What phospholipase A2 group V asks of an antibody

Our target is phospholipase A2 group V, and our binder is an antibody Fv, a heavy chain paired with a light chain.

The target sequence: MKGLLPLAWFLACSVPAVQGGLLDLKSMIEKVTGKNALTNYGFYGCYCGWGGRGTPKDGTDWCCWAHDHCYGRLEEKGCNIRTQSYKYRFAWGVVTCEPGPFCHVNLCACDRKLVYCLKRNLRSYNPQYQYFPNILCS

The starting antibody, each chain numbered sequentially from its own first residue: VH: EVKLEESGGGLVQPGGSMKLSCVASGFAVLLFTMNWVRQSPEKGLDWVAEIQLKDNKVVTHYAESVKGRFTISRDDSKNSVYLQMNNLRPEDTGIYYCTPDAGPLVYWGQGTLVTVSA VL: DVVMTQTPLSLPVSLGDQASISCRSSQSLLDSDGDTLLHWFLQKPGQSPKLLIYKVSYRFSGVPERFSGSGSGTDFTLKISRVEAEDLGVYFCSQDGKGPVTFGGGTKLEIK

Folding the sequences together gives this model.
């Protein structure tokens, strides 16, 4: 798998390269799930926040697995997933991605799919996986 | 790997000033609420200050014991957090840690010692 | 601010003994989401604090099963079923759900 990006929203390689899109993702998670994004999902399982190997631990972790792959496809098409921002609206329980260039719209779509998946899996959220070290992922 | 490196501590006389630095790696300080927490033999662990980005605005809070004397700031381009300490008092003596808010304070550096003594 | 009171201040033990440390908060730590944000740390000499237990009873990665946490509301307990030499140090409770993070005064676990 080419240059896994499962850690994109928590990597701190270059600070100017970590803006925009990750702030949008954080906002969307918090609006849709009602949970603080970093504390609940920043270190969760094998794929949320960190991740990139092993079998996902549960439904929530599978959401993050799918999101990591969604980001990977966009990076292969030349999108800068760490810095690309987009506009969205959240109203009446619905996330609406605003029209725009390919990378804007498709990054928003990746994040929208994630947050709906996380919401569907809130009942099975397991605090035991909340701070799961990647070295334990196989 | 998440890593925090505090620096800038030392010996200072009462009434003096000092600036602490914290360089983070493995995460972006922009995304987190960042804290200073200090530890002394007399007071144990006590929270000093926090800084976060909320609704695109920088928001800071301080413990009452340091309010008006200490200023927390950050430089996102250097992934760093700072604590400017003015009008220092002997009770400010301690080891100062920089920590991201991950719920519990999971990640700590080794800290930097501040000694306020005549 | 929430005051966290730990007892005892010092807990001498023999290796292999069970140890029990109490933490009491000045107000309930149960939040509206049903979470209780009460955590336990161990600090060994010359080191920074390290997380042991979060949200009352969840062991952090790498923490042995002999550590367990329990409690609710304002009254919380950390138990070590069989104390080993590497368990020695100062234990702190903390809360971060009600106002700024606050810590207990610490309990030193030491050999008799």
């Amino acid at each position: 798998m080419k240059g896994l990006l499962p850690l994109a929203w928590f990597l701190a390689c270059s600070v100017p390269a970590v803006q925009g899109g990750l702030l949008d993702l954080k906002s969307m998670i918090e609006k849709v799930t009602g949970k603080n994004a970093l504390t609940n999902y920043g270190f969760y399982g094998c794929y949320c926040g960190w991740g990139g190997r092993g079998t996902p631990k549960d439904g929530t972790d599978w959401c993050c697995w799918a999101h990591d792959h969604c980001y990977g496809r966009l990076e292969e098409k030349g999108c800068n997933i760490r810095t690309q921002s987009y506009k969205y609206r959240f109203a009446w329980g619905v996330v609406t991605c605003e029209p725009g260039p390919f990378c804007h719209v498709n990054l928003c779509a990746c994040d929208r799919k994630l947050v709906y998946c996380l919401k569907r899996n809130l009942r099975s959220y397991n605090p035991q996986y909340q701070y799961f070290p990647n070295i334990l992922c196989s | 790997e998440v890593k925090l490196e505090e620096s800038g501590g030392g010996l200072v006389q009462p009434g003096g000033s000092m600036k602490l630095s914290c360089v983070a790696s493995g995460f972006a300080v922009l995304l987190f609420t960042m804290n200073w927490v200090r530890q002394s033999p007399e007071k144990g662990l006590d929270w000093v200050a926090e800084i976060q980005l909320k609704d695109n605005k920088v928001v800071t809070h301080y413990a009452e014991s340091v309010k008006g004397r200490f200023t927390i700031s950050r430089d996102d381009s250097k992934n760093s957090v700072y604590l400017q300490m003015n009008n220092l008092r002997p009770e400010d003596t301690g080891i100062y840690y920089c920590t991201p808010d991950a719920g519990p304070l999971v990640y700590w550096g080794q800290g930097t010692l501040v000694t306020v003594s005549a | 601010d929430v005051v966290m009171t730990q007892t005892p201040l010092s807990l001498p033990v023999s290796l292999g003994d069970q140890a029990s440390i109490s933490c009491r908060s000045s107000q309930s730590l149960l939040d509206s989401d049903g979470d209780t944000l009460l955590h336990w740390f161990l600090q060994k000499p010359g080191q920074s604090p390290k997380l042991l237990i979060y949200k009352v009873s969840y062991r952090f990665s790498g923490v042995p099963e002999r550590f367990s946490g329990s409690g609710s509301g304002t009254d919380f307990t950390l138990k070590i079923s069989r104390v080993e030499a590497e368990d020695l140090g100062v234990y702190f409770c903390s809360q971060d759900g009600k106002g700024p993070v606050t810590f207990g005064g610490g309990t030193k676990l030491e050999i008799k």

Everything I describe is computed, not measured: the structures are models, and each change in binding reflects how a structure prediction model rates the interface of that variant.

The first candidate makes two changes in CDR-H1, heavy-chain A28Y + F32Y. In the starting design, A28 is a small side chain resting on the target's V18, while F32 lies against the target's L38 and F43. Together the changes are predicted to diminish binding greatly, so the starting antibody remains the working design. Yet Y28 looks busy in the model: it hydrogen-bonds to the backbone of the target's A8 and to R82, and it touches L22. Y32 keeps both of F32's contacts. The contacts don't explain the fall, and we can't say which tyrosine is responsible.

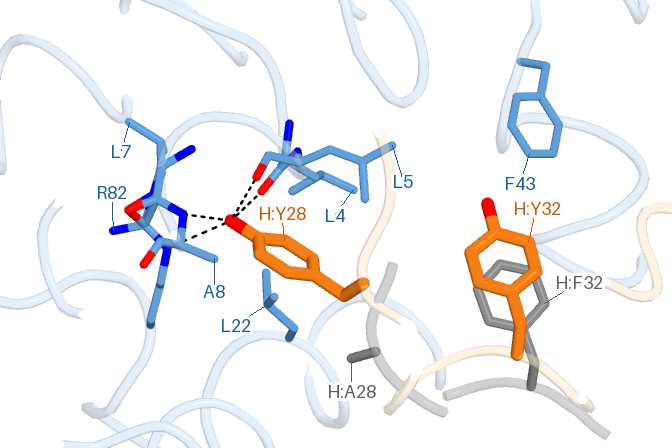
Heavy-chain A28Y and F32Y near the target's L4, L5, L7, A8, L22, F43 and R82, with the old side chains in gray, the new ones in orange and the target's residues in blue. Each close-up shows one of several predicted models, with close polar atoms joined by dashes; some don't hold up in repeat predictions, and the text doesn't count them.

Next comes a single change in CDR-L2, light-chain F60R. F60 lies against the target's Y131, ring to ring. Swapping an aromatic side chain for a long, charged one is predicted to boost binding, and the working design now carries R60. The new side chain hydrogen-bonds to the backbone of Y131 and rests on P133. The likely reason is that arginine offers hydrogen bonds that phenylalanine's side chain cannot. The whole pose also shifts: light-chain Y54, which already bonded to the backbone of P127, now bonds to that of Q128 as well, and heavy-chain V2 reaches F43. Some of the gain may come from there.

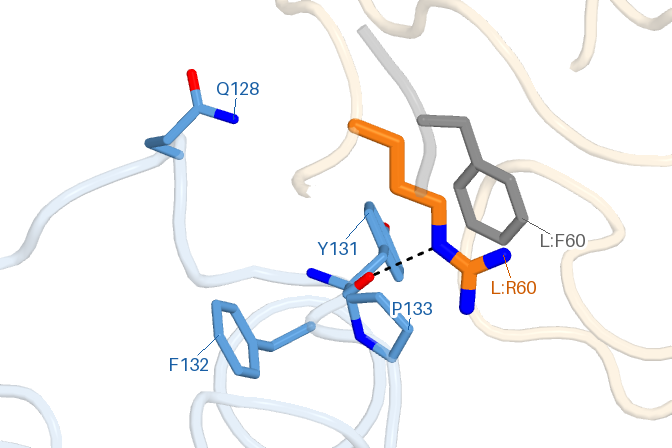
Light-chain F60R near the target's Q128, Y131, F132 and P133.

The third candidate pairs heavy-chain L30Y with light-chain K55R. L30, in CDR-H1, sits against the target's Q19. K55, in CDR-L2, hydrogen-bonds to the target's Q130. Predicted affinity falls, clearly though not drastically, and both changes are dropped. Y30 gains hydrogen bonds to the backbone of Q19 and R82 and spreads over Q19, L22 and L23, while R55 keeps the bond to Q130. But the pose moves, and two light-chain hydrogen bonds to Q128 disappear, one from the side chain of Y54 and one from the backbone of R59. Perhaps what is gained at the heavy chain is paid for at the light chain.

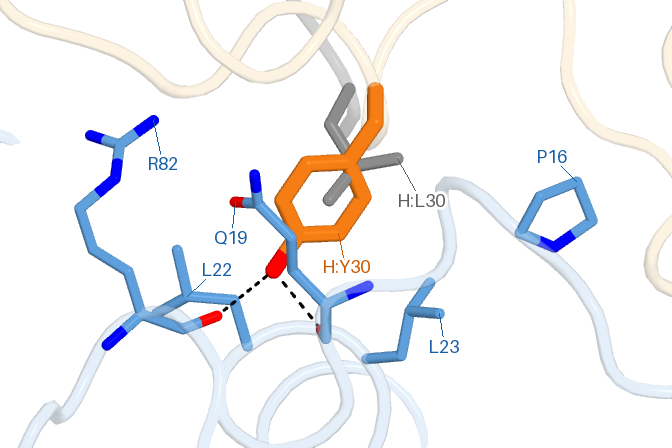
Heavy-chain L30Y near the target's P16, Q19, L22, L23 and R82.

Now three changes at once: heavy-chain L30F + A102I, and light-chain S61R. L30 is still on Q19. A102, in CDR-H3, touches the target's F43, and its backbone hydrogen-bonds to Y131. S61, in CDR-L2, touches F132. This candidate is predicted to diminish binding severely, and the working design stands. F30 trades Q19 for L23. I102 keeps what A102 had and adds contact with the Y131 side chain. R61 covers F132, P133 and L136. On paper that is more contact, not less, so the contacts leave the loss unexplained, and three simultaneous changes leave it unassigned.

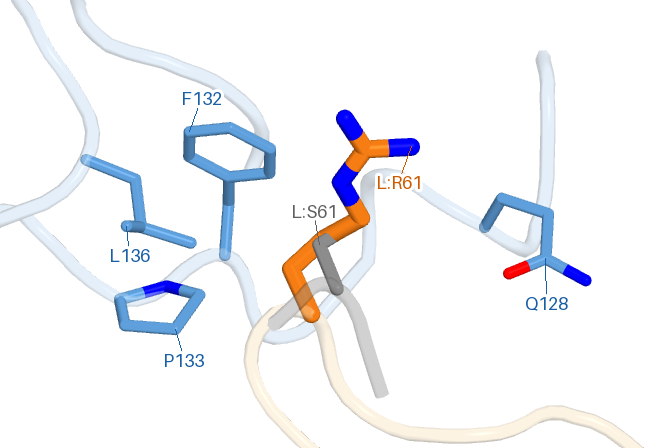
Light-chain S61R near the target's Q128, F132, P133 and L136.

The next candidate trims two tyrosines to serine, heavy-chain Y107S + light-chain Y54S. Y107, in CDR-H3, lies on the target's F43. Y54 is a framework residue beside CDR-L2; it hydrogen-bonds to the backbone of P127 and Q128 and rests on Q130 and Y131. Predicted affinity falls, and the tyrosines stay. S107 just grazes F43 and W50. S54 still meets Y131 but loses its hydrogen bonds and its contact with Q130, and the R59 backbone bond to Q128 goes too. Serine is probably too small to fill either place, though the pair doesn't tell us which loss matters more.

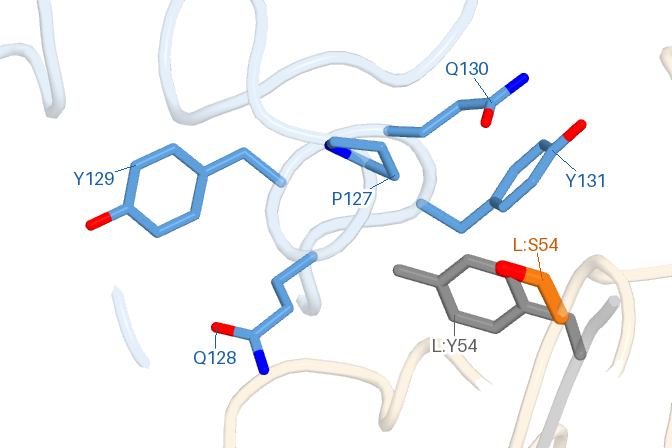
Light-chain Y54S near the target's P127, Q128, Y129, Q130 and Y131.

Back to the heavy chain, with A28P in CDR-H1 + P104L in CDR-H3. In the working design A28 has only a glancing contact with the target's L22, and P104 sits on Y131. Together these changes are predicted to boost binding, and both are carried forward. P28 now rests on the target's W50, and its neighbors F27 and F32 reach W50 as well. L104 holds the contact with Y131, while V2 gives up F43. A plausible reading is that a cluster of nonpolar side chains suits the broad aromatic face of W50, but neither change has been tested alone.

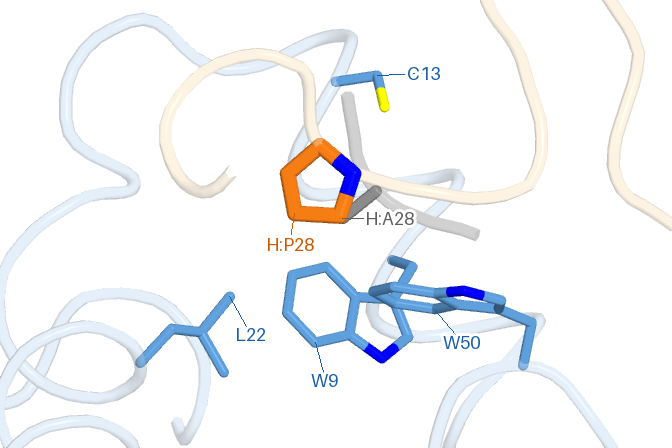
Heavy-chain A28P near the target's W9, C13, L22 and W50.

From that design we try heavy-chain L30M + V106I with light-chain Y58W. L30 touches Q19 and L23, V106 in CDR-H3 touches Y131, and Y58 in CDR-L2 touches P127. Predicted affinity rises again, and all three changes join the working design. M30 keeps L23 and lets Q19 go. I106 spans both F43 and Y131, and W58 covers Q128 along with P127. Elsewhere, the backbone of G103 picks up a hydrogen bond to the target's T39, light-chain L51 meets Y131, and S61 bonds to Q128. The larger side chains at 106 and 58 plausibly help by covering more surface, but the credit is shared.

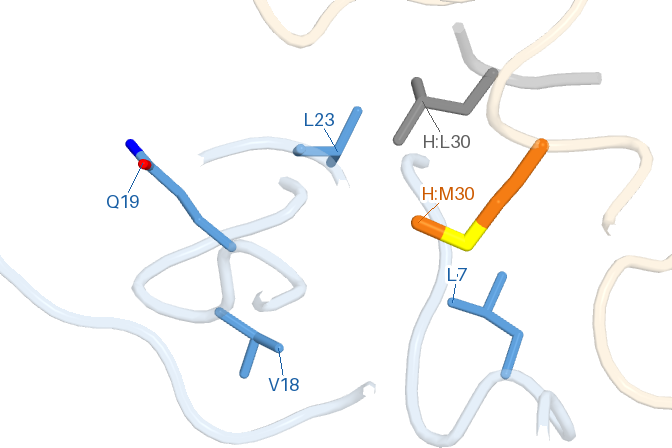
Heavy-chain L30M near the target's L7, V18, Q19 and L23.

The following candidate brings in charge, with heavy-chain L104D + light-chain Y54R. L104 rests on Y131; Y54 also touches Y131 and holds the backbone of P127 and Q128. The pair is predicted to diminish binding greatly, and neither change is kept. The model no longer places the antibody reliably, so there are no new contacts worth reading. One likely factor is that aspartate puts a negative charge where a greasy side chain had met an aromatic ring.

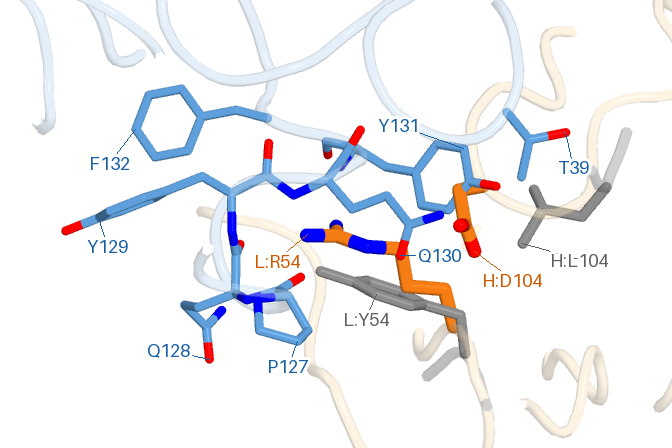
Light-chain Y54R and heavy-chain L104D, laid onto the earlier design's pose, near the target's T39, P127, Q128, Y129, Q130, Y131 and F132.

Now a single change, heavy-chain G103N. G103 has no side chain, and its backbone hydrogen-bonds to T39. Predicted affinity falls steeply, so glycine stays. N103 touches T39 with its side chain, but the backbone bond is gone, and L51 loses Y131. It may be that there is little room here for a side chain.

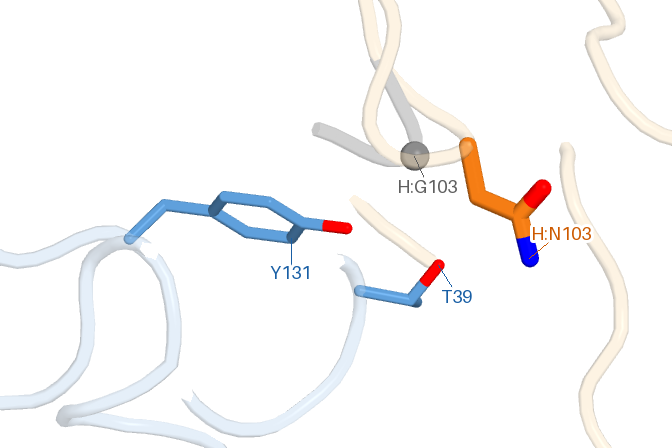
Heavy-chain G103N near the target's T39 and Y131.

Three changes in CDR-H2 follow: heavy-chain L53I + N56K + V58T. L53 touches the target's L23; N56 and V58 have no lasting contact with the target. Binding is predicted to stay about where it was, and the working design is left alone. I53 loses its hold on L23, and K56 and T58 find nothing new. The L53 contact therefore seems to count for little, unless one of the other changes makes up for it.

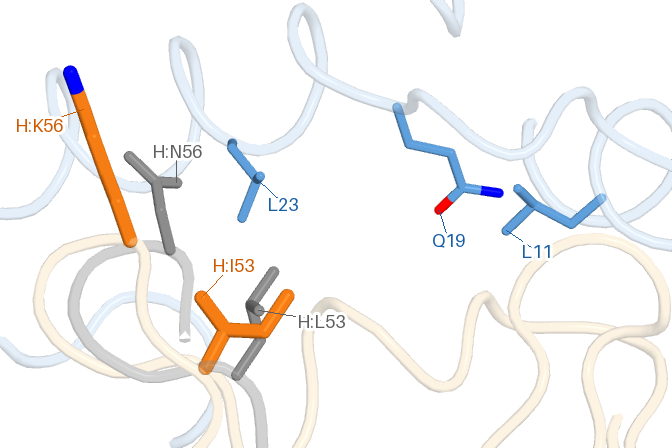
Heavy-chain N56K and L53I near the target's L11, Q19 and L23.

Heavy-chain A102V comes next, alone this time. A102 touches F43 while its backbone bonds to Y131. The change adds only a little bulk, yet it is predicted to diminish binding sharply, and alanine is retained. V102 keeps both interactions and adds contact with the Y131 side chain. Around it, though, M30 leaves L23, G103 loses its bond to T39, and I106 leaves F43. The extra size probably disturbs a tightly fitted loop.

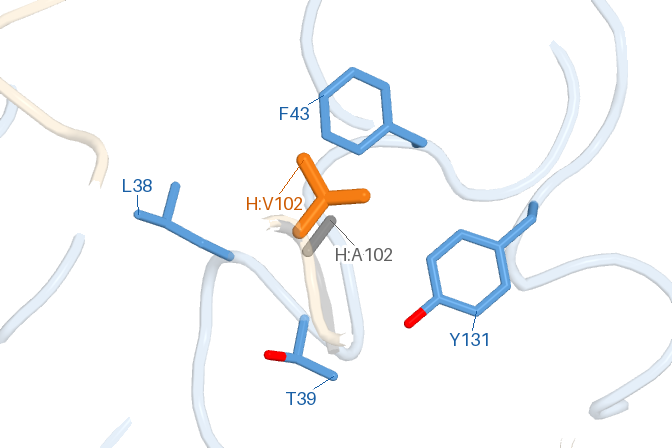
Heavy-chain A102V near the target's L38, T39, F43 and Y131.

We return to position 103 with the smallest side chain available, heavy-chain G103A. The glycine's backbone bond to T39 is again what is at stake. Predicted affinity drops heavily here too, and G103 remains. A103 touches T39, but the backbone bond vanishes and L51 again loses Y131. Since alanine and asparagine behave alike, the trouble seems to be having a side chain at all, rather than its polarity.

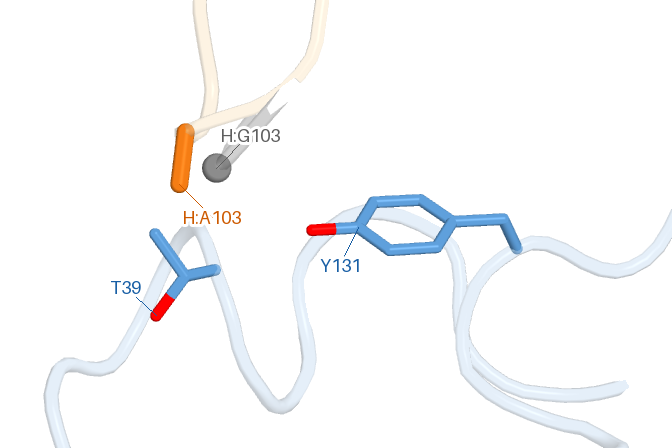
Heavy-chain G103A near the target's T39 and Y131.

Heavy-chain Y107W asks whether a larger aromatic suits F43, the residue Y107 already touches. It is predicted to diminish binding strongly, and tyrosine stays. W107 still lies on F43, but I106 loses F43 and L51 loses Y131. The bigger ring system may be crowding its neighbor.

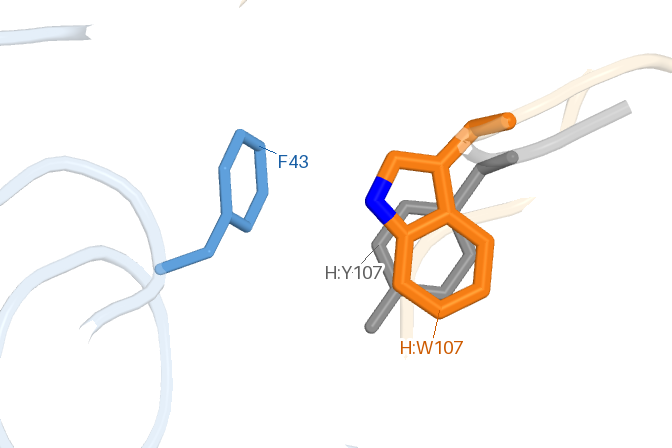
Heavy-chain Y107W near the target's F43.

The last candidate repeats heavy-chain Y107W and adds light-chain Y54F. Y107 is on F43, and Y54 is on Y131 with its hydrogen bonds to the backbone of P127 and Q128. The pair is predicted to weaken binding greatly, so the working design is unchanged. F54 rests on Q130 and Y131, but without a hydroxyl it cannot make those bonds. G103 also loses T39, and I106 loses F43. Because Y107W alone already falls steeply, the share due to Y54F stays open.

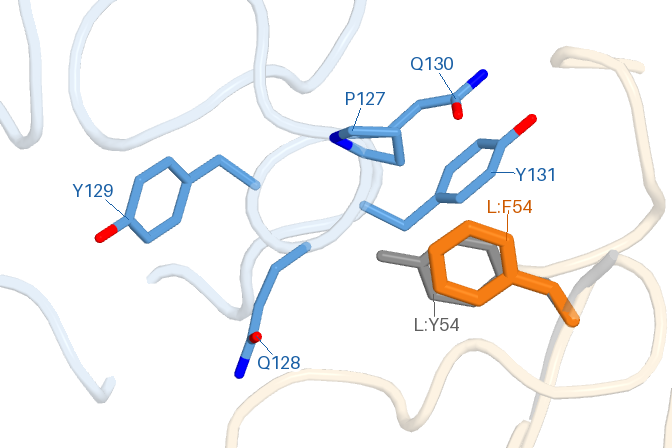
Light-chain Y54F near the target's P127, Q128, Y129, Q130 and Y131.

The best design overall is therefore the one carrying heavy-chain A28P, L30M, P104L and V106I with light-chain Y58W and F60R. Its predicted binding is far better than the starting antibody's.

The final antibody: VH: EVKLEESGGGLVQPGGSMKLSCVASGFPVMLFTMNWVRQSPEKGLDWVAEIQLKDNKVVTHYAESVKGRFTISRDDSKNSVYLQMNNLRPEDTGIYYCTPDAGLLIYWGQGTLVTVSA VL: DVVMTQTPLSLPVSLGDQASISCRSSQSLLDSDGDTLLHWFLQKPGQSPKLLIYKVSWRRSGVPERFSGSGSGTDFTLKISRVEAEDLGVYFCSQDGKGPVTFGGGTKLEIK

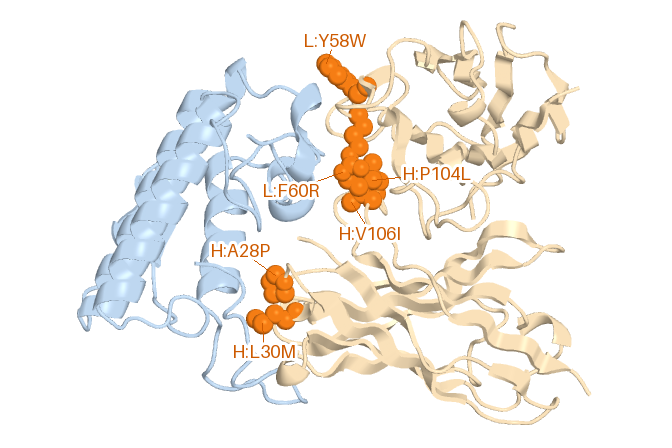
The whole final complex, with the target in pale blue, the antibody in pale orange and the side chains that differ from the start as orange spheres.

So what does this target want from a binder? The predictions favor a nonpolar, partly aromatic heavy chain set against L23, L38, F43, W50 and Y131. In CDR-H1, that means proline at 28, methionine at 30 and phenylalanine at 32, although none of these was tested alone. In CDR-H3, the demands are tight. Keep glycine at 103, where even alanine is costly, and alanine at 102, where valine is costly. Keep tyrosine at 107: tryptophan fares badly alone, and serine does poorly alongside another change. Leucine at 104 and isoleucine at 106 belong to winning combinations, and aspartate at 104 appears only in a heavy loss.

On the light chain, the stretch from P127 to P133 favors side chains that can hydrogen-bond as well as cover surface. Arginine at 60 has the clearest support, having been tested alone. Tryptophan at 58 comes with a shared gain. Tyrosine at 54 looks worth keeping, since serine, arginine and phenylalanine each appear only in candidates that lose, though always with a partner change. CDR-H2 seems more forgiving. Above all, avoid adding bulk at heavy-chain 102 or 103, and don't judge a change by its own new contacts alone: several losing candidates gain contacts at the changed residue.